The target is an Actinomycetes protein of peptidase inhibitor family I36, possibly just one domain of it.

Target sequence: MSNSRRASAGTLRTRAAAMLSAVALATSGLVGLSAGPANAIPRTNYCGSSYGFLKSWTIEWRTLPGGYIDVYYNSSNGYNCVIARTNDSVIKSAWDIYVGARPSGGTWVRDGDKAGQHFTQYAGPVYVYAPHNCIDIVGGFDTSGGGSGQGYTGVHCG

Starting binder sequence: EKEVLKFKSPSRYLNYIMPSLNIKELKELIEFKEAKRKRYKKILSPEQLKEFEETYKEAKEKLKKLQ

The two are predicted to dock like this:
């Protein structure tokens, strides 16, 4: 599972209709809590069908929402699943996207921050057991105009 | 509740996570930063580049002490 993203530039940018696992009509139940703009780039649940979306945290790029750290949760097993992605409306081209998460104070689980990975659309999923604890999350990426990185501690505490 | 720890540059997350890394993970992260060093000289601001070089040097020194 951990080596599922052997990305090279251009190949993982599949908005692939073949990735229809999240049929827009079937996802109506996830919309009721949305505070973000309706025209944001739709997130894709790479975590698995047992994981429900909780919230996105912004990765800022020059005061703009350059990307997001998405957190999903599986209440059946107590795992958090975390994905970092760019916002195609703001970031035209990115590389070395990375993500990390941990139970707060614990050990980091990371993806995308190894020399050979070179992710261009998203990093993760990374999975963290924390049914009764907060998690800490990080994410970032590079562009031709510089890099970005954002971290949030003490999120999803329960 | 929740806290915000904002990184102003891509190198700051290394300062935050680095104390928790083992030797293997630290080697991997150093290799990651080394691979992007030439590009960073081109694309980072002077302040960001200084910060990158400082954090890169700190990571190499930490690895040296652990070995």
């Amino acid at each position: 599972m951990s080596n599922s993203r052997r990305a090279s530039a251009g190949t993982l940018r599949t908005r692939a209709a073949a990735m229809l696992s999240a049929v827009a009509l079937a996802t109506s139940g996830l919309v009721g809590l949305s505070a973000g703009p309706a025209n944001a780039i739709p997130r894709t649940n790479y975590c698995g069908s047992s994981y429900g979306f909780l919230k996105s945290w912004t990765i800022e790029w020059r005061t703009l929402p350059g990307g997001y750290i998405d957190v999903y949760y599986n209440s059946s097993n107590g795992y958090n699943c975390v994905i970092a992605r760019t916002n195609d409306s703001v970031i035209k081209s990115a590389w070395d996207i990375y993500v990390g998460a941990r139970p707060s104070g614990g050990t980091w689980v990371r993806d995308g921050d190894k020399a050979g990975q070179h992710f261009t659309q998203y990093a993760g999923p990374v999975y963290v057991y924390a049914p009764h604890n907060c998690i800490d999350i990080v994410g970032g990426f590079d562009t031709s105009g510089g890099g970005s990185g954002q971290g949030y501690t003490g999120v999803h505490c329960g | 509740e929740k806290e915000v720890l904002k990184f102003k540059s891509p190198s700051r997350y290394l300062n935050y996570i680095m104390p928790s890394l083992n030797i293997k993970e630290l080697k991997e992260l150093i290799e990651f930063k080394e691979a992007k060093r030439k590009r960073y000289k081109k694309i980072l601001s002077p302040e960001q580049l200084k910060e990158f070089e400082e954090t890169y040097k700190e990571a190499k020194e930490k690895l040296k002490k652990l070995q």

Every structure and binding outcome here is a computer prediction, not a measurement.

Is p.Phe7Tyr/p.Arg39Ile expected to increase the binder's affinity over the reference, the best design so far, which here is the starting one? No; a large decrease is expected. In the reference, the binder's Phe7 lies on the target's strand at Gly149, Gln150 and Gly151, while Arg39, in the second helix, rests on target Trp95. The variant cannot be placed reliably, so its contacts are unknown. Tyrosine's hydroxyl may fit poorly against that strand, but either edit could be responsible.

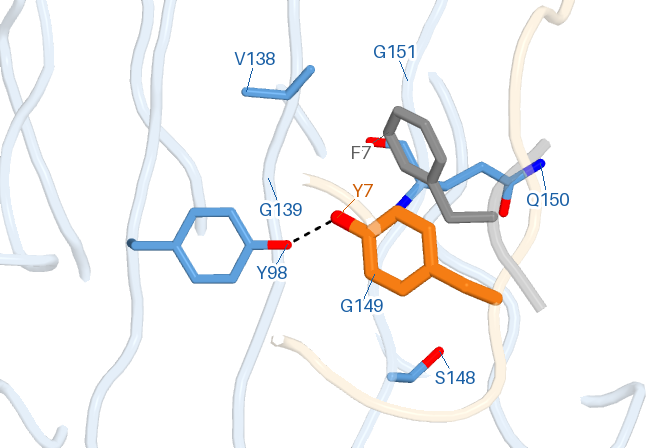
Binder edit p.Phe7Tyr near target Val138 and Gly149 to Gly151, with the old side chain gray, the new one orange and target residues blue. These views use one predicted model apiece and draw its polar contacts as dashes; a bond that most other predictions lack is treated as absent in the text.

Any predicted binding penalty from p.Arg39Met/p.Ile43Val? Yes, a penalty. Both sit in the binder's second helix. Methionine still lies against target Trp95, though without arginine's charge, while the shorter valine only grazes target Ser144, which isoleucine packed against. Lost reach or lost charge could explain the result, and this step cannot separate them.

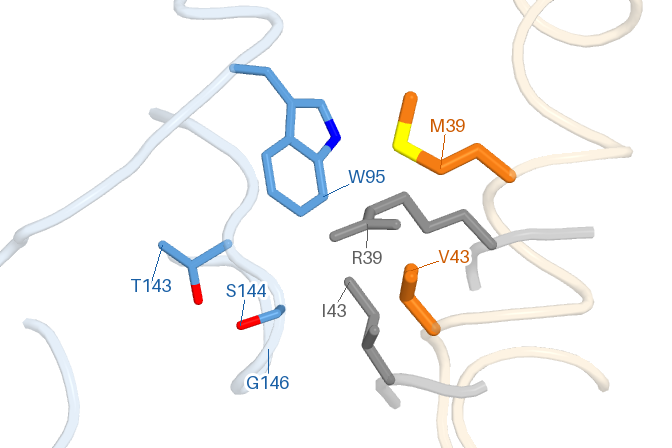
Edits p.Arg39Met/p.Ile43Val with target Trp95, Thr143 and Ser144.

Does p.Ile17Ser/p.Arg39Glu leave the modelled affinity intact? No, it drops sharply. Ile17, in the binder's first helix, packs against target Trp108 and Arg110, and small, polar serine offers little of that greasy surface. Glu39 also reverses the charge beside target Trp95, not far from the acidic Asp142. Both are plausible costs, but no dependable bound structure emerges to show which matters.

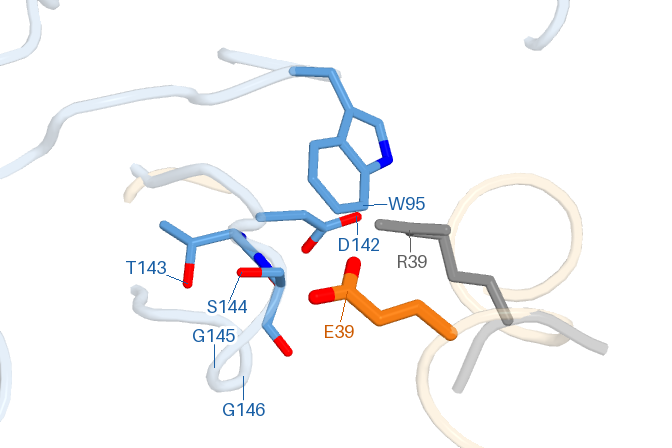
Edit p.Arg39Glu near target Trp95 and Asp142, with the variant laid onto the earlier design's pose.

Could you tell me whether p.Phe7Leu is predicted to lose or gain affinity relative to the reference? It loses affinity. In the binder's strand, Leu7 keeps the packing on target Gly149 and Gln150 and adds a backbone hydrogen bond to Gly149, but no longer covers Gly151. Glycines have no side chain and leave a flat patch of backbone exposed, which a flat ring probably covers better than branched leucine.

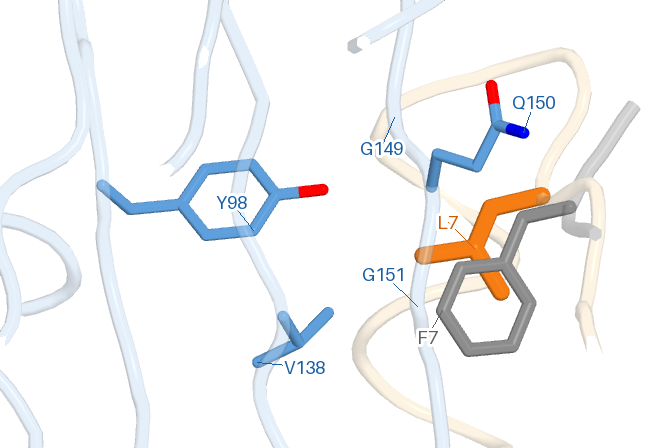
Edit p.Phe7Leu with target Gly149, Gln150 and Gly151.

Should p.Leu5Ala/p.Glu31Gln raise the predicted affinity? No; a decrease is expected. Ala5 preserves the binder strand's backbone hydrogen bond to target Gly151, but gives up leucine's packing on Gly151 and Thr153. Position 31, in the second helix, only brushes target Ala115 as either residue. The lost packing looks the likelier cause, although the edits are not tested apart.

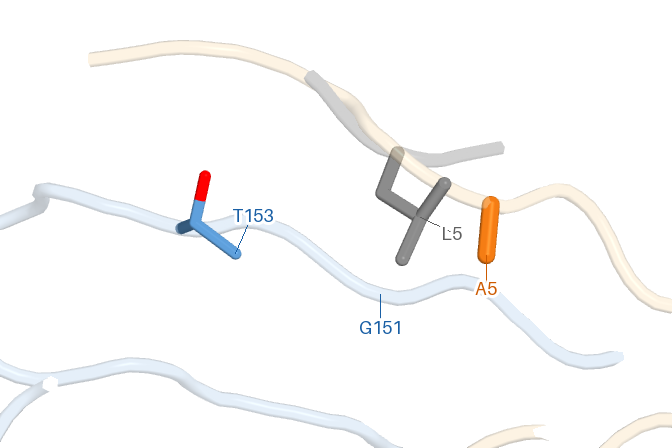
Edit p.Leu5Ala with target Gly151 and Thr153.

Is there a modelled binding penalty from p.Pro10Arg/p.Leu44Phe? None; it's a bonus, and this variant becomes the reference. Pro10, in the binder's first helix, simply rested on target Gly147. Arg10 packs against target Asp96 and Tyr98, hydrogen-bonds to the Asp96 backbone and forms a salt bridge with Asp142. A long, positive side chain suits this acidic patch.

Loop position 44 goes from skimming target Gly146 to having no lasting contact. Elsewhere, binder Glu28 gains a salt bridge with target Arg110. Arg10 is the natural explanation for the gain, but the credit belongs to the pair.

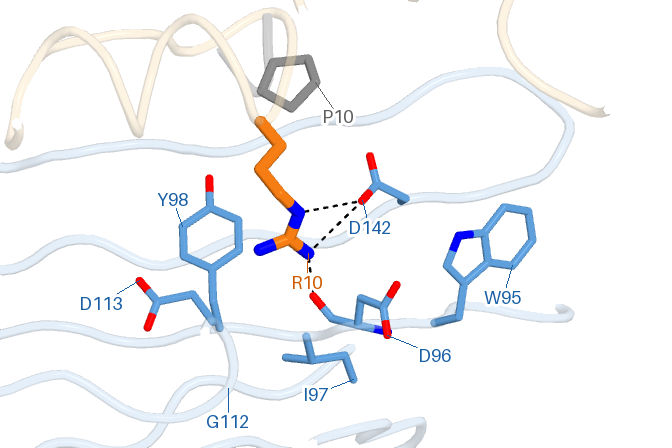
Edit p.Pro10Arg with target Asp96, Tyr98 and Asp142.

Does the predicted affinity survive p.Lys2Arg intact? No, it drops. At the binder's N-terminus, lysine and arginine alike make only glancing contact with target Thr153 and Gly154, so the local contacts do not explain the loss. Farther off, binder Glu28 loses its salt bridge to target Arg110, and binder Lys36 its hydrogen bond to the backbone of target Gln117.

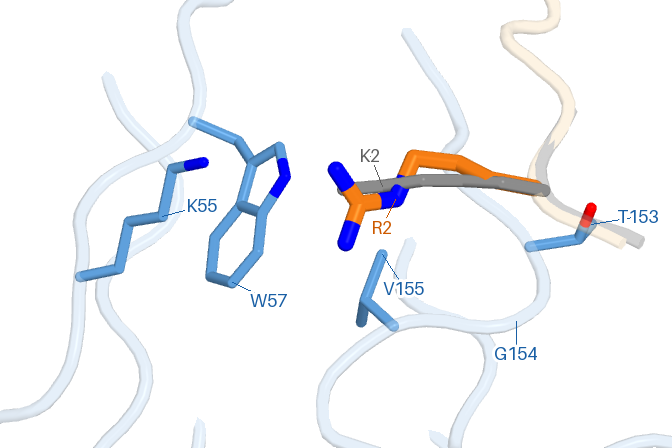
Edit p.Lys2Arg with target Lys55, Thr153 and Gly154.

In the prediction, does p.Glu25Trp lose or gain affinity against the reference? It loses affinity. Glu25, in the binder's second helix, sits at the fringe of target Thr107, Trp108 and Arg110. Tryptophan finds no lasting contact, and binder Phe7 slips off target Gly151. The large ring seems to add bulk where the target has nothing to receive it.

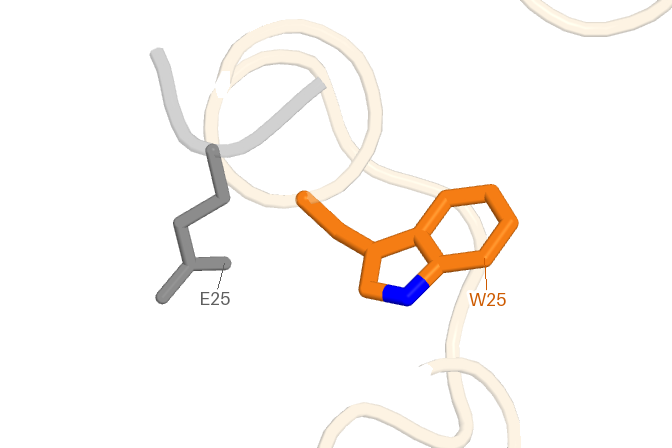
Edit p.Glu25Trp, with the old binder laid onto the new pose and no target residue close enough to draw.

Is p.Glu1Ser expected to increase affinity? No; essentially no change is expected, and the reference stays. The binder's first residue goes from barely meeting target Thr153 to hydrogen-bonding with it through the backbone. A bond at a flexible chain end may be worth little, since water can readily take its place.

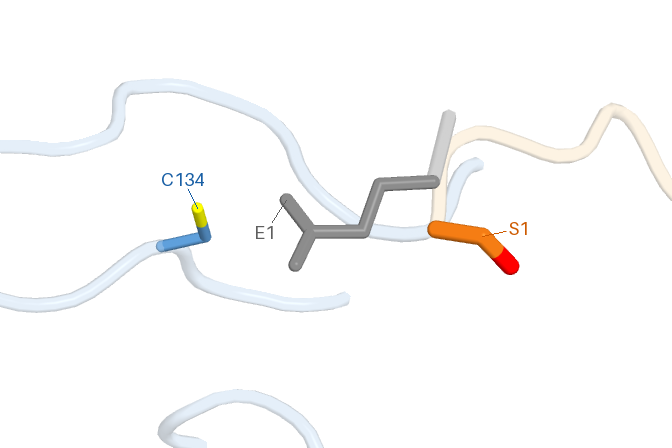
Edit p.Glu1Ser with target Cys134.

Any computed binding penalty from p.Glu3Asp? Yes, a penalty. Asp3 keeps the binder strand's backbone hydrogen bonds with target Thr153, but loses glutamate's packing against that residue. The charge is unchanged, so the shorter side chain is the suspect. Aspartate also tends to be less comfortable in a strand.

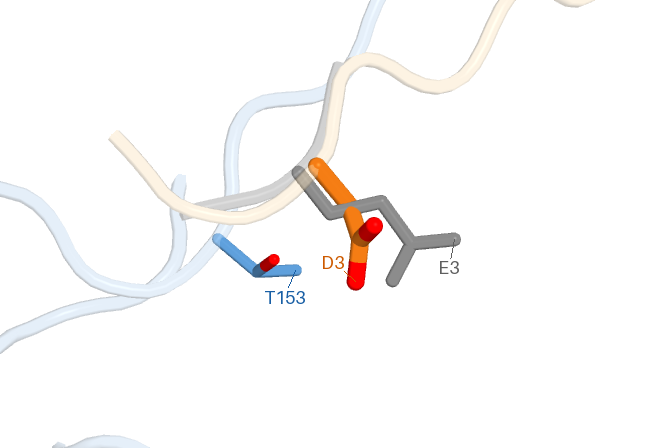
Edit p.Glu3Asp with target Thr153.

Does p.Glu25Ala/p.Gln48Glu leave the predicted affinity where it is? No, affinity actually increases, and both edits join the reference. Binder Ala25 retains just a light touch on target Arg110, drawing back from Thr107 and Trp108. In the third helix, Gln48 skimmed target Gly146 and Gly147, whereas Glu48 has no persistent contact. The contacts do not account for this gain. Alanine may steady the second helix without tryptophan's bulk, but neither edit is isolated.

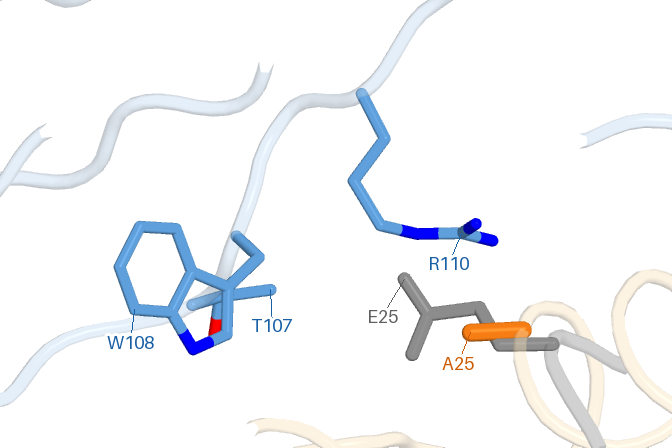
Edit p.Glu25Ala with target Thr107, Trp108 and Arg110.

Would you expect p.Glu3Lys/p.Leu5Val to lose or gain affinity relative to the reference? It is predicted to lose affinity. Both positions in the binder's strand keep their backbone-to-backbone pairing, with target Thr153 and Gly151 respectively. However, Lys3 drops a further hydrogen bond to Thr153, and Val5, like alanine earlier, fails to pack on Gly151. Binder Arg39 also leaves target Trp95.

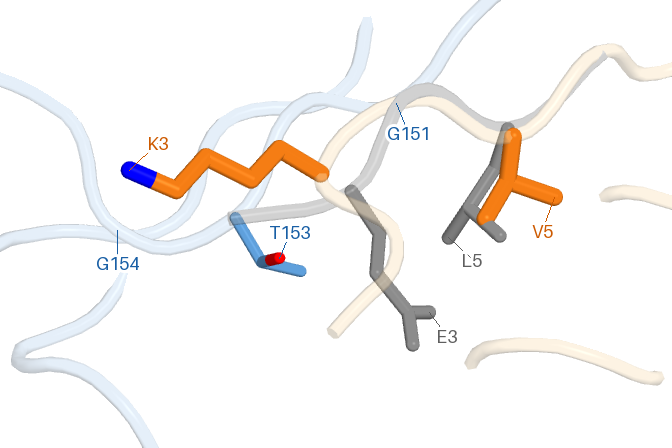
Edits p.Glu3Lys/p.Leu5Val with target Gly151 and Thr153.

Is p.Glu3Lys on its own expected to increase affinity? No; no real change is expected, so the reference stands. Binder Lys3 keeps glutamate's backbone hydrogen bonds with target Thr153. Since lysine is tolerated and aspartate is not, length seems to matter more than charge here. Binder Arg39 again leaves target Trp95, at no evident cost. This points to p.Leu5Val as the source of the previous step's loss.

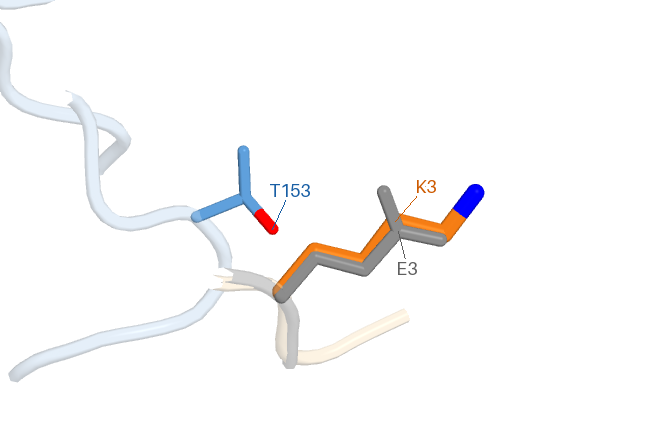
Edit p.Glu3Lys with target Thr153.

Does the model attach any binding penalty to p.Leu5Glu? Yes, a penalty. Binder Glu5 holds the backbone hydrogen bond to target Gly151 but loses the packing there, just as alanine and valine did. Strand pairing alone is apparently not enough: this position seems to need a nonpolar side chain long enough to lie over the glycine.

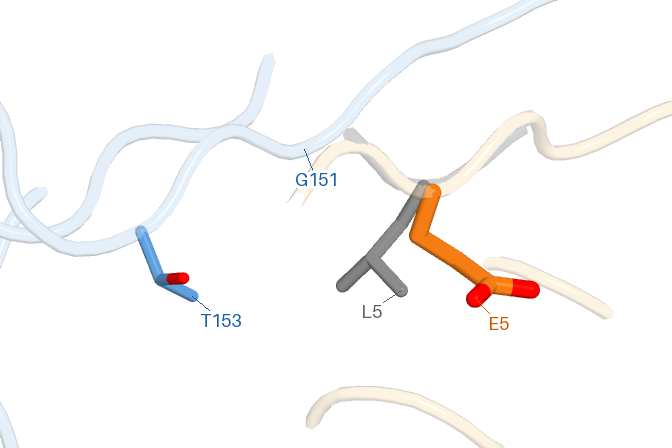
Edit p.Leu5Glu with target Gly151 and Thr153.

Is the computed affinity left intact by p.Leu14Phe? It actually increases, making this the new reference. In the binder's first helix, leucine and phenylalanine both only graze target Asp113, so the benefit is probably indirect. Binder Tyr16 now packs on target Val138, and binder Phe32 on target Asp96. Some contacts go, including the packing of binder Arg10 on Asp96 and of binder Arg39 on target Trp95. The larger ring may adjust how the helices sit against the target.

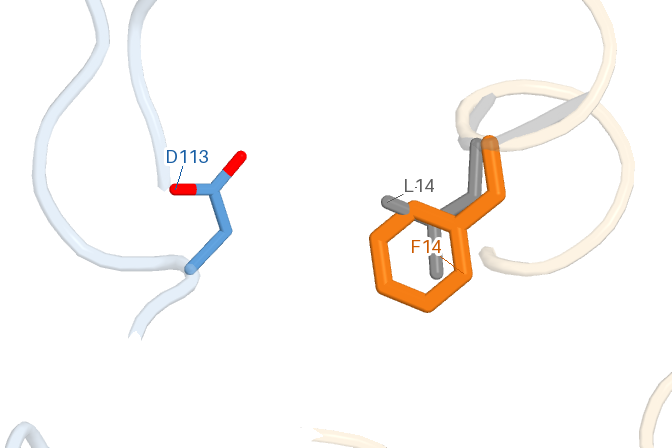
Edit p.Leu14Phe with target Asp113.

Can you say whether p.Phe32Ala/p.Tyr40Ile is predicted to lose or gain affinity against the reference? It loses affinity. In the binder's second helix, Phe32 spans target Asp96, Asp113 and Lys114, while alanine reaches only Lys114. Tyr40 hydrogen-bonds to target Asp96 and Asp142, but isoleucine has no hydroxyl and makes no sustained contact. Each edit removes something from the acidic patch, and either or both could explain the decline.

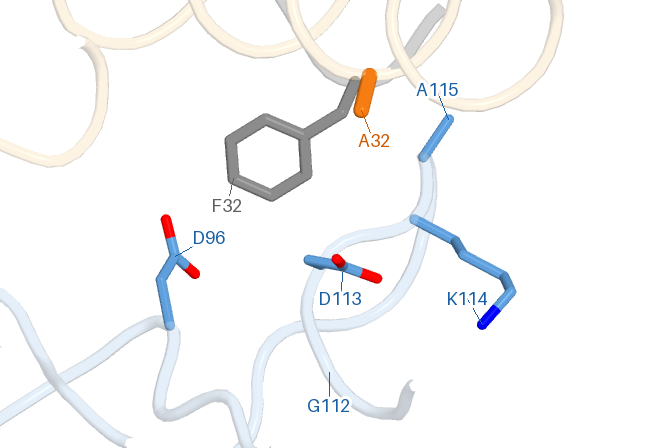
Edit p.Phe32Ala with target Asp96, Asp113 and Lys114.

Is p.Phe7Tyr/p.Tyr40Gly expected to strengthen binding? No; a large decrease is expected. In the reference, binder Phe7 covers target Val138 and Gly149 to Gly151. Glycine at binder position 40 cannot supply tyrosine's hydrogen bonds to target Asp96 and Asp142, and may loosen the helix. As in the first step, a variant carrying Tyr7 has no trustworthy placement. That casts suspicion on the added hydroxyl, though it comes with another edit each time.

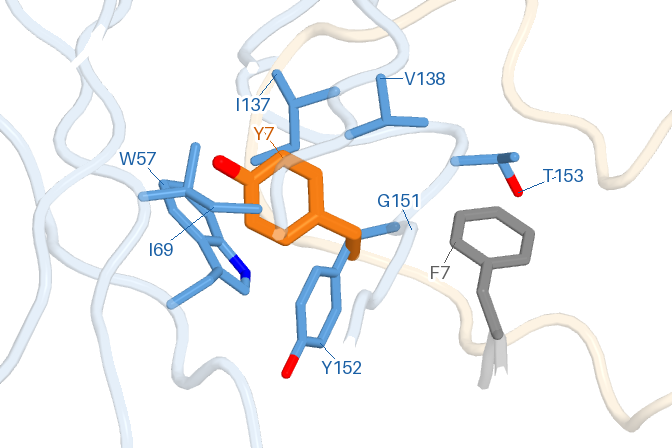
Edit p.Phe7Tyr near target Trp57, Val138 and Gly151, with the variant laid onto the earlier design's pose.

Any predicted cost to binding from p.Lys2Ser/p.Tyr13His? Yes, a heavy penalty. Binder Lys2 rests on target Val155, close to the like charge of target Lys55. Tyr13, in the binder's first helix, packs against target Tyr98, Asp113 and Val138 and hydrogen-bonds to Asp113. Histidine is shorter and may be unable to do both jobs. It is the likelier culprit, but the edits come together and the variant yields no reliable complex to inspect.

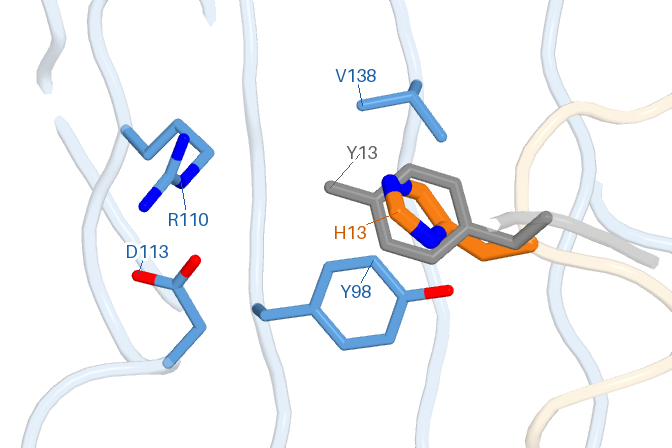
Edit p.Tyr13His with target Tyr98, Asp113 and Val138.

Does p.Glu1Thr/p.Val4Ile leave the modelled affinity intact? Yes, it is about the same, and the reference is kept. Binder Thr1 settles against target Tyr152 and Val155, where glutamate only brushed Thr153. Binder Ile4 packs on target Gln150 and Tyr152 just as valine does, and both residues suit a strand. As with serine earlier, extra contact at the binder's tip brings no evident reward.

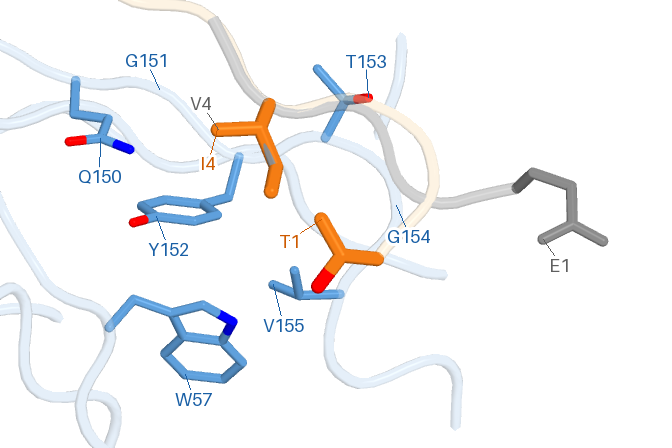
Edits p.Glu1Thr/p.Val4Ile with target Gln150, Tyr152 and Val155.

The best design overall carries p.Pro10Arg/p.Leu14Phe/p.Glu25Ala/p.Leu44Phe/p.Gln48Glu. It is predicted to bind far better than the starting design, and its interface is modelled with confidence.

Final binder sequence: EKEVLKFKSRSRYFNYIMPSLNIKALKELIEFKEAKRKRYKKIFSPEELKEFEETYKEAKEKLKKLQ

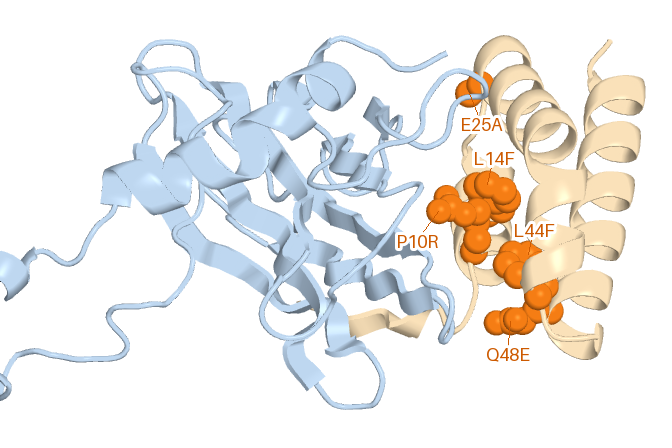
The whole final complex, with the target pale blue, the binder pale orange and side chains that differ from the start as orange spheres.

For this target, the predictions favor a binder strand that pairs with Gly149 to Thr153 and also covers their surface. That means a long side chain of either charge at binder position 3, valine or isoleucine at 4, leucine at 5 and phenylalanine at 7, with Lys6 bridging to target Glu60.

In the binder's helices, they favor Arg10, Lys36 and Tyr40 offering positive charge or hydrogen bonds to the target's acidic Asp96 and Asp142. The rings of binder Tyr13 and Phe32 lie around target Asp113, binder Tyr16 and Ile17 pack on target Trp108, and binder Glu28 pairs with target Arg110. Phenylalanine at 14 appears to help indirectly. Several of these preferences rest on paired edits or on modelled contacts alone.

The predictions argue against short or charged residues at binder position 5, leucine at 7, aspartate at 3, arginine at 2 and tryptophan at 25. On the weaker evidence of paired edits, they also discourage tyrosine at 7, replacing Arg39, and shrinking the side chains at 13, 17, 32, 40 or 43.